Engineer: The target is the preprotein translocase subunit SecB: MKIQLVNNRVRRLSLSEDEVAKKDDFSFSLSNGFTEEESTSFFVLFDLAITSEQGYKLEISYEASFSTDAPISSDFKESAFPIVNAPAIAYPYLRSFISLVTLNSGYEPLILPTINFQAMANKGIDNTTDL

The starting antibody Fv, with heavy (HC) and light (LC) chains each numbered sequentially, is: VH: QVQLVQSGAEVKKPGASVKVSCKASGYGPKVPSIHWVRQAPGQGLEWMGWIRPKNGGTNYAQKVQGRVTMTADTSTSTAYMDLRSLRSDDTAVYYCARYTLSPSRTVWGQGTTVTVSS VL: DIVMTQTPLSLSVTPGQPASISCKSSQSLLESNGITDLYWYLQKPGQPPQLLIYEVSNRLSGVPDRFSGSGSGTDFTLKISRVEAEDVGIYYCMQQFTSHTTFGQGTKVEIK

Predicted complex (target, then binder):
């Protein structure tokens, strides 16, 4: 099974001033979207909320769309592709986008940490969203 | 947020088995990946293993390998830890926990006391 | 499995005085991506463990700034600059470097 990143898009972005003297904090979640049976496309959705000591709050919902070279099965949905391979391909784009957004908003550019999605999966660390 | 609610206390005899449940609530239709950790009276924390309900993947601590089975029922959002061939040194509080990429969302169940005595 | 060794195992502190807890791992906890998989938990009496510090030095939101973590490689320290009554409990270091999580033995902190 081969997957390919097709498109990225911002579903929602909010950056606003937030009052001073708060410790930096963040929340991050990952979810997958699959269409009907026999589709050859799926997406990864990153939801990120950040508060910064620089006096801002950033919230983003960032979608990465993927194509597959064969119809998506139940086995694929339960595999490592949607929770390891696809997020690993998409995450660097989110990192770059956040850096650019914060820089162009008059702040020091925020550099999100690198994430080893395979290691997280191997450790039983959950990538799921809080809805 | 996800909240983890565990089954009630159990009293068992040596050689029996126990099945502790951990129900996830406040999360969508999926059961999160669940770690199991136990604590014998007056002792420290001992990790037992984890299950990823999405694909049934498990990883067990060597000390309990062969005696433990972790399962999940995604339709009820419940994870289970089944420990067999109980001994008196299995007497402990058993916790379930969820670890996430966002450490502030790490959650522990309230604990389940399992007492093994003759 | 990675062995986590805490010292001291017990600590009796006058309120307002500092406390320091050492944790040593049997091998480096540094991943290739630069993250060090060392965590600090507090278990208050009658409660499940609660996470205080992740990845060596990062306090969770809501954790008082009197708590600080430091260290690298195999040697780590949790410091409490001024111990308060609510800080009583057992402190554990934990590693998530491998698929088999392990904890230190715990350090009981008491007010004298």
């Amino acid at each position: 099974m081969k997957i390919q990143l097709v498109n990225n898009r911002v579903r929602r972005l909010s950056l606003s001033e937030d009052e001073v003297a708060k410790k930096d904090d963040f929340s991050f979640s990952l979810s997958n979207g699959f269409t009907e049976e026999e589709s050859t496309s799926f997406f990864v959705l990153f939801d990120l909320a950040i508060t910064s000591e620089q006096g801002y709050k950033l919230e983003i919902s960032y979608e990465a769309s993927f194509s597959t070279d064969a119809p998506i099965s139940s086995d694929f949905k339960e595999s490592a592709f949607p929770i390891v391979n696809a997020p690993a391909i998409a995450y660097p784009y989110l990192r770059s986008f956040i850096s650019l957004v914060t820089l162009n908003s008059g702040y020091e550019p925020l550099i999100l940490p690198t994430i080893n999605f395979q290691a997280m999966a191997n450790k039983g660390i959950d990538n799921t969203t809080d809805l | 947020q996800v909240q983890l609610v565990q089954s009630g206390a159990e009293v068992k005899k040596p050689g029996a088995s126990v099945k502790v449940s951990c129900k996830a609530s406040g999360y969508g239709p999926k059961v999160p990946s669940i770690h199991w950790v136990r604590q014998a009276p007056g002792q420290g924390l001992e990790w037992m293993g984890w299950i990823r309900p999405k694909n049934g993947g498990t990883n067990y601590a060597q000390k309990v390998q062969g005696r433990v089975t972790m399962t999940a029922d995604t339709s009820t959002s419940t994870a289970y830890m089944d420990l067999r061939s109980l001994r008196s040194d299995d007497t402990a509080v058993y916790y379930c926990a969820r670890y996430t990429l966002s450490p502030s969302r790490t959650v522990w169940g309230q604990g389940t006391t399992v007492t093994v005595s003759s | 499995d990675i062995v986590m060794t805490q010292t001291p195992l017990s600590l009796s502190v006058t309120p307002g005085q500092p406390a320091s807890i050492s944790c040593k791992s049997s091998q480096s906890l540094l991943e290739s991506n630069g993250i060090t998989d060392l965590y600090w938990y507090l278990q208050k009496p009658g409660q499940p463990p609660q996470l205080l510090i992740y990845e060596v030095s990062n306090r969770l939101s809501g954790v008082p700034d009197r708590f600080s973590g430091s260290g690298s490689g195999t040697d780590f320290t949790l410091k409490i600059s001024r111990v308060e009554a609510e800080d009583v409990g057992i402190y554990y270091c934990m590693q998530q470097f491998t698929s088999h999580t392990t904890f230190g033995q715990g350090t009981k902190v008491e007010i004298k």

Analyst: Every structure and effect on binding here is computed rather than measured.

Engineer: Is it neutral for binding to put serine in place of HC Pro32 and LC Asp37, and phenylalanine in place of HC Ser33 and HC Ser102?

Analyst: No, it's predicted to be beneficial, and this variant becomes the parent. HC Ser102 lay against target Ser27; in a shifted pose, phenylalanine meets the target's hydrophobic Phe26, Phe28 and Ile115. HC Phe33 rests against target Ala121, Gly124 and Asp126, while HC Ser32 hydrogen-bonds to target Asp126 and Thr128. The salt bridge from LC Asp37 to target Lys123 is lost. No single substitution can take the credit.

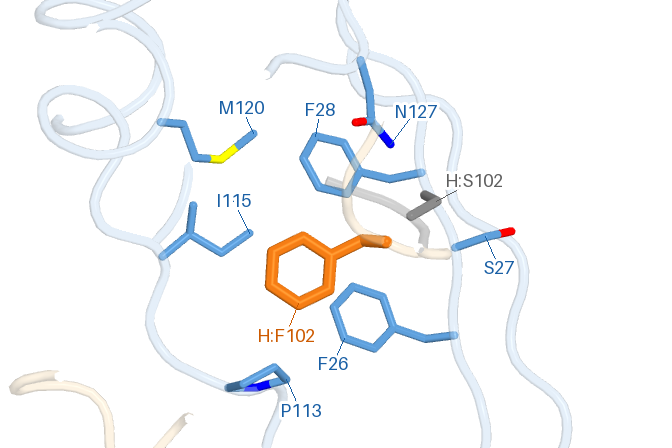
Phenylalanine (orange) in place of HC Ser102 (gray), with target residues including Phe26, Phe28 and Ile115 in blue. Dashes in these pictures mark polar contacts in a single prediction; a bond that most other predictions lack is treated as absent in the text.

Engineer: Can you tell me whether tyrosine in place of HC Lys30 and LC Ser37, arginine in place of HC Ser32 and histidine in place of LC Asn33 damage the interface?

Analyst: Yes, predicted binding suffers greatly. In the parent, HC Lys30 touches target Asp130, HC Ser32 bonds to target Asp126 and Thr128, and LC Asn33 bonds to target Thr114. The variant cannot be placed reliably, so its contacts offer no explanation.

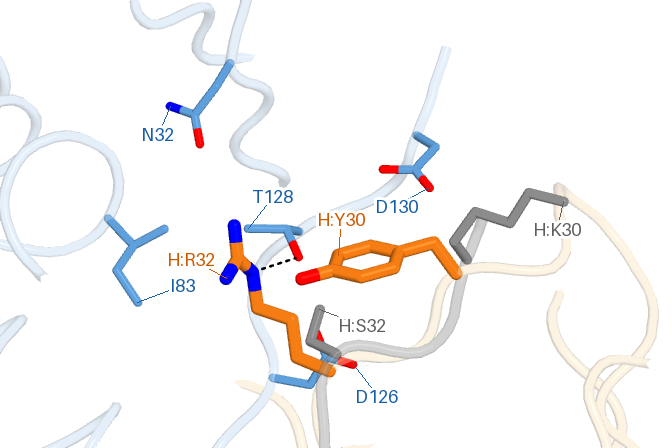
Arginine in place of HC Ser32 and tyrosine in place of HC Lys30, with target Asp126, Thr128 and Asp130.

Engineer: Does isoleucine in place of HC Phe102 make the association less stable?

Analyst: Yes, it's modelled as far less stable. Isoleucine keeps target Phe26 but loses the packing against target Phe28 and Ile115, along with the backbone hydrogen bonds to target Phe28 and Asn127. Hydrophobicity alone seems insufficient: a short, branched side chain probably cannot span this patch as a ring does.

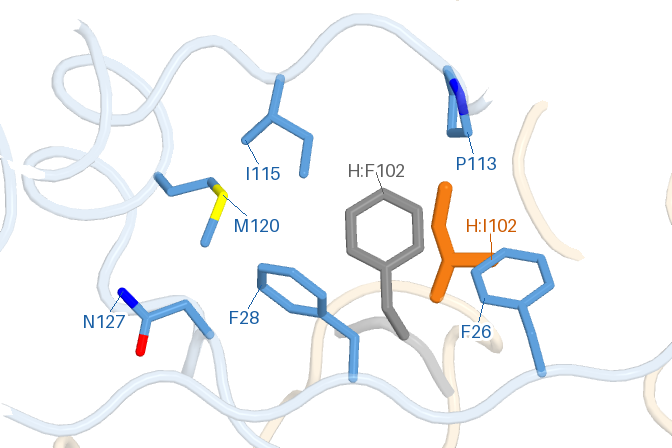
Isoleucine in place of HC Phe102, with target Phe26, Phe28 and Ile115.

Engineer: What's the verdict on arginine in place of HC Tyr99?

Analyst: Unfavourable, with much weaker predicted binding. Tyrosine only grazed target Ile125 and Asp126, and arginine gains a backbone hydrogen bond with the latter. However, HC Leu101 and Phe102 lose their backbone bonds to target Asn127, and HC Phe102 also loses its bond to target Phe28. That suggests a costly rearrangement of their loop, CDR-H3.

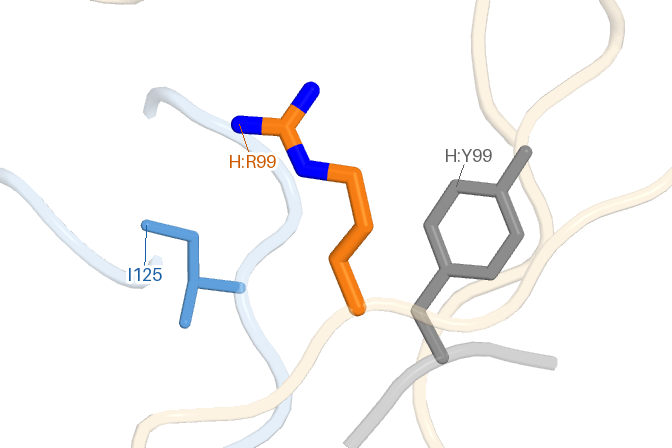
Arginine in place of HC Tyr99, with target Ile125.

Engineer: Is leucine in place of LC Asn33 a neutral change?

Analyst: No, it's predicted to be highly detrimental. This CDR-L1 residue still touches target Thr114 and adds target Asn116, but loses its hydrogen bond to the former's backbone. HC contacts change too, including losses at target Asp126, Asn127 and Thr128, so the cost may lie in that wider adjustment.

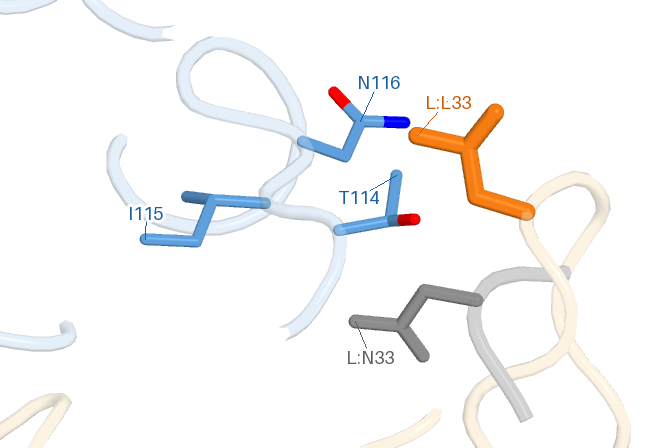
Leucine in place of LC Asn33, with target Thr114, Ile115 and Asn116.

Engineer: Would tyrosine in place of HC Ser32 damage the interface?

Analyst: Yes, binding is expected to suffer badly. Serine, in CDR-H1, hydrogen-bonds to target Asp126 and the backbone of target Thr128. A bulky ring may not fit there, though without a dependable structure for the variant that remains a guess.

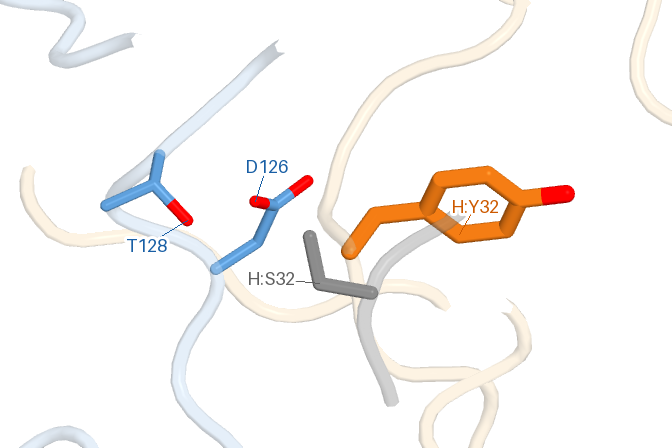
Tyrosine in place of HC Ser32, with target Asp126 and Thr128.

Engineer: Does tyrosine in place of HC Phe102 destabilize the association?

Analyst: No, the computed association becomes more stable, and this is the new parent. Tyrosine preserves the packing against target Phe26, Phe28 and Ile115, and the backbone hydrogen bonds. Elsewhere, HC Arg52 gains packing with target Ile83 and HC Asn55 with target Glu78, while LC Asn33 loses its bond to target Thr114. The added hydroxyl has no evident partner, so local contacts don't explain the gain.

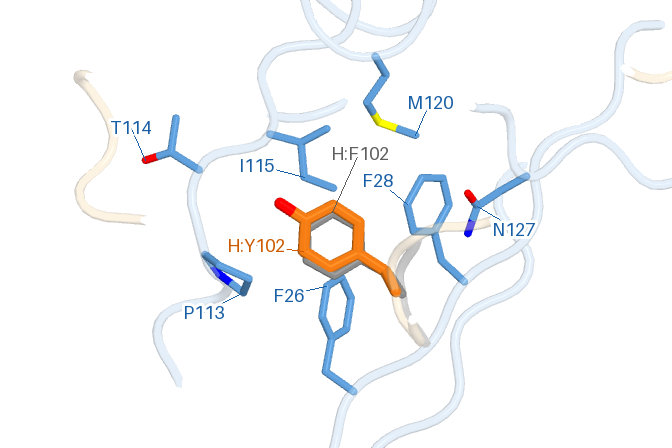
Tyrosine in place of HC Phe102, with target Phe26, Phe28, Ile115 and Asn127.

Engineer: What's the verdict on valine in place of HC Gly56?

Analyst: Unfavourable: predicted binding weakens. Glycine had no consistent contact with the target, and valine merely brushes target Glu78, Ser79 and Ala80. Those contacts don't account for the loss; perhaps CDR-H2 needs glycine's backbone freedom.

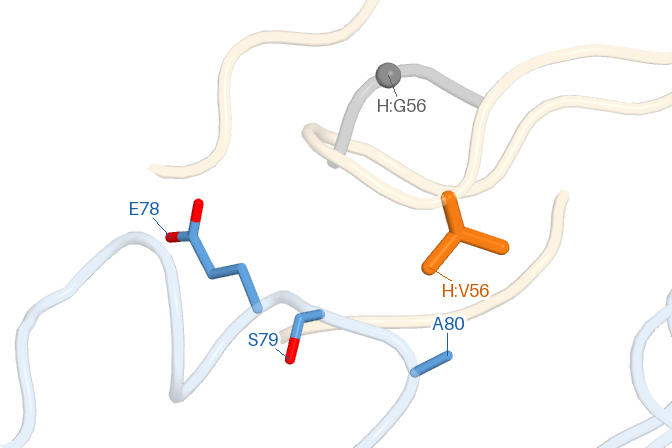
Valine in place of HC Gly56, with the old binder laid onto the new pose beside target Glu78, Ser79 and Ala80.

Engineer: Is serine in place of HC Thr100 neutral as far as binding goes?

Analyst: No, it's strongly detrimental in the predictions. Both residues lightly touch target Ile125 and Asp126, though only threonine reaches target Asn127. Farther away, HC Trp50 loses target Asn122 and HC Pro29 loses target Thr129. Threonine's branching may help shape CDR-H3, since its own contacts seem too slight to explain this.

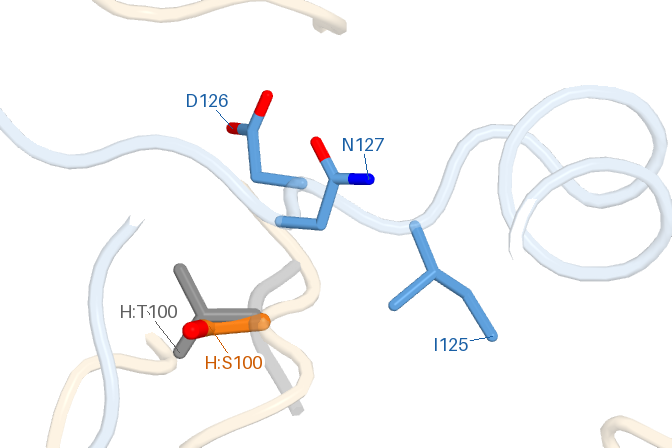
Serine in place of HC Thr100, with target Ile125, Asp126 and Asn127.

Engineer: Can you tell me whether histidine in place of HC Phe33 harms the interface?

Analyst: Yes, binding is expected to suffer. Phenylalanine lay against target Ile83, Ala121, Gly124 and Asp126, and histidine retains only the glycine. HC Arg98 also loses its salt bridge to target Asp126. The likely problem is that histidine gives up packing without adding hydrogen bonds in return.

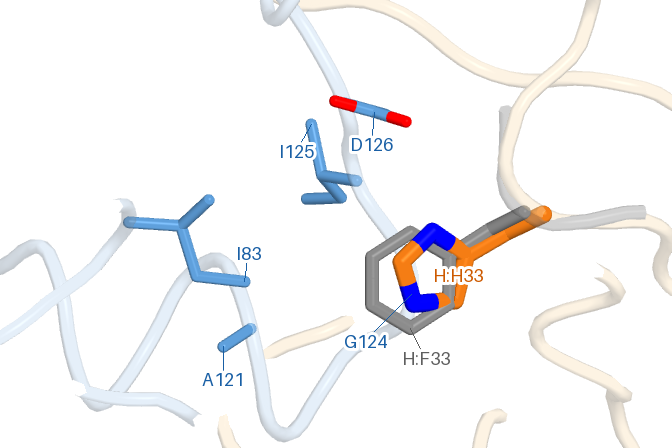
Histidine in place of HC Phe33, with target Ile83, Ala121, Gly124 and Asp126.

Engineer: Take tyrosine in place of HC His35, methionine in place of HC Tyr102, glutamate in place of LC Gln96 and threonine in place of LC Ser99. Is the association less stable?

Analyst: Yes, it's predicted to be far less stable, and no trustworthy pose emerges. In the parent, HC His35 bonds to the backbone of target Gly124, HC Tyr102 covers the hydrophobic patch, and LC Gln96 and Ser99 meet target Lys123 and Asn122 respectively. Any of these substitutions could be responsible.

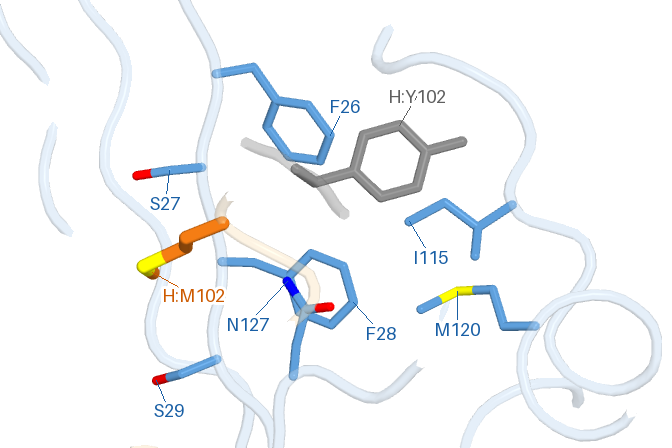
Methionine in place of HC Tyr102, with the variant laid onto the parent's pose beside target Phe26, Phe28 and Ile115.

Engineer: What's the verdict on aspartate in place of HC Phe33?

Analyst: Favourable: predicted binding improves, making this the parent. Aspartate gives up target Ile83 and Ala121, stays against target Gly124 and Asp126, and hydrogen-bonds to the backbone of target Ile125 and Asp126. The pose shifts, and HC Arg52 picks up target Ala121. A carboxylate is a good partner for backbone amides, which plausibly outweighs sitting near the like charge of target Asp126.

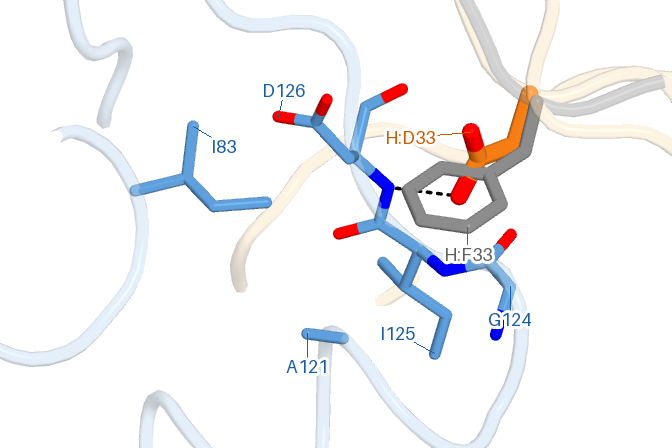
Aspartate in place of HC Phe33, with target Gly124, Ile125 and Asp126.

Engineer: Is it neutral to combine histidine in place of HC Asp33, threonine in place of HC Trp50, leucine in place of HC Lys54 and isoleucine in place of HC Tyr102?

Analyst: No, the computed effect is severely detrimental. The variant removes the backbone-binding carboxylate, the tryptophan against target Lys123 and Gly124, the lysine forming salt bridges with target Asp126 and Asp130, and the ring on the hydrophobic patch. Its structure is too uncertain to read, and these effects cannot be separated.

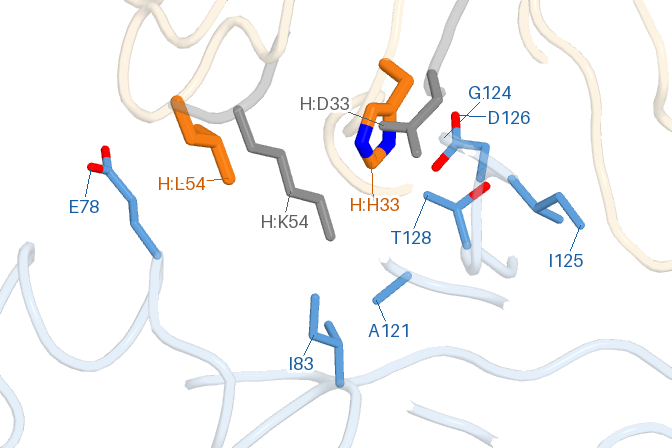
Histidine in place of HC Asp33 and leucine in place of HC Lys54, with target Gly124, Ile125, Asp126 and Thr128.

Engineer: Would isoleucine in place of HC Arg105 damage the interface?

Analyst: Yes, modelled binding falls sharply. Arginine forms a salt bridge with target Asp25, which a short, uncharged isoleucine cannot replace. That is a plausible cause, although the variant yields no reliable pose to support it.

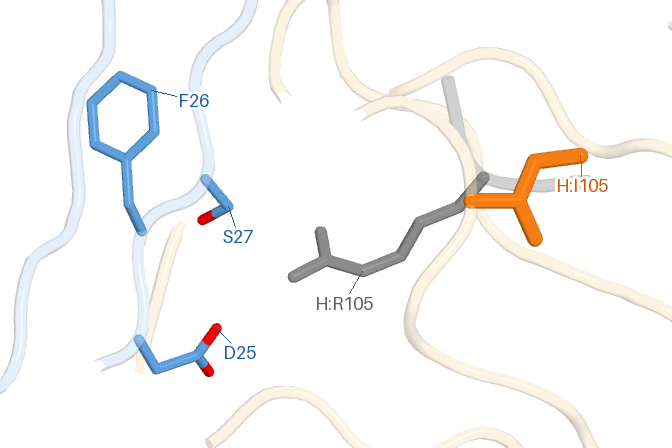
Isoleucine in place of HC Arg105, with target Asp25, Phe26 and Ser27.

Engineer: Which design comes out best overall?

Analyst: The one carrying HC Ser32, HC Asp33, HC Tyr102 and LC Ser37. It is predicted to bind far better than the start, with a confidently modelled interface. Its sequence is: VH: QVQLVQSGAEVKKPGASVKVSCKASGYGPKVSDIHWVRQAPGQGLEWMGWIRPKNGGTNYAQKVQGRVTMTADTSTSTAYMDLRSLRSDDTAVYYCARYTLYPSRTVWGQGTTVTVSS VL: DIVMTQTPLSLSVTPGQPASISCKSSQSLLESNGITSLYWYLQKPGQPPQLLIYEVSNRLSGVPDRFSGSGSGTDFTLKISRVEAEDVGIYYCMQQFTSHTTFGQGTKVEIK

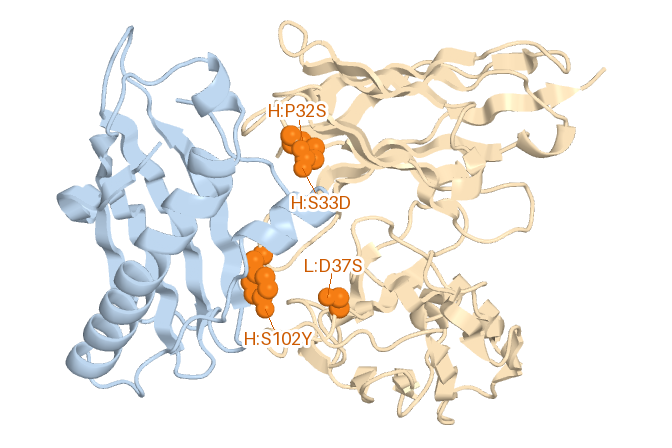
The whole final complex, with the target pale blue, the binder pale orange and side chains that differ from the start as orange spheres.

Engineer: What does this target want from a binder?

Analyst: The predictions favour an aromatic ring at HC 102, preferably tyrosine. In the final pose it lies against target Phe26, Pro113, Ile115 and Met120, while HC Leu101 covers target Phe28.

They also favour polar partners along the target's stretch from Ala121 to Asp130. HC Asp33, His35 and Arg52 hydrogen-bond to its backbone, with HC Trp50 packed alongside. Opposite charges pair HC Lys54 with target Asp126 and Asp130, LC Glu31 with target Lys123, and, elsewhere, HC Arg105 with target Asp25. Among these, only HC 33 and HC 105 have support from single substitutions.

Finally, they favour keeping HC Ser32, Gly56, Tyr99 and Thr100, and LC Asn33, even where direct contact is slight. They argue against tyrosine at HC 32, histidine at HC 33, and isoleucine at HC 102 or HC 105.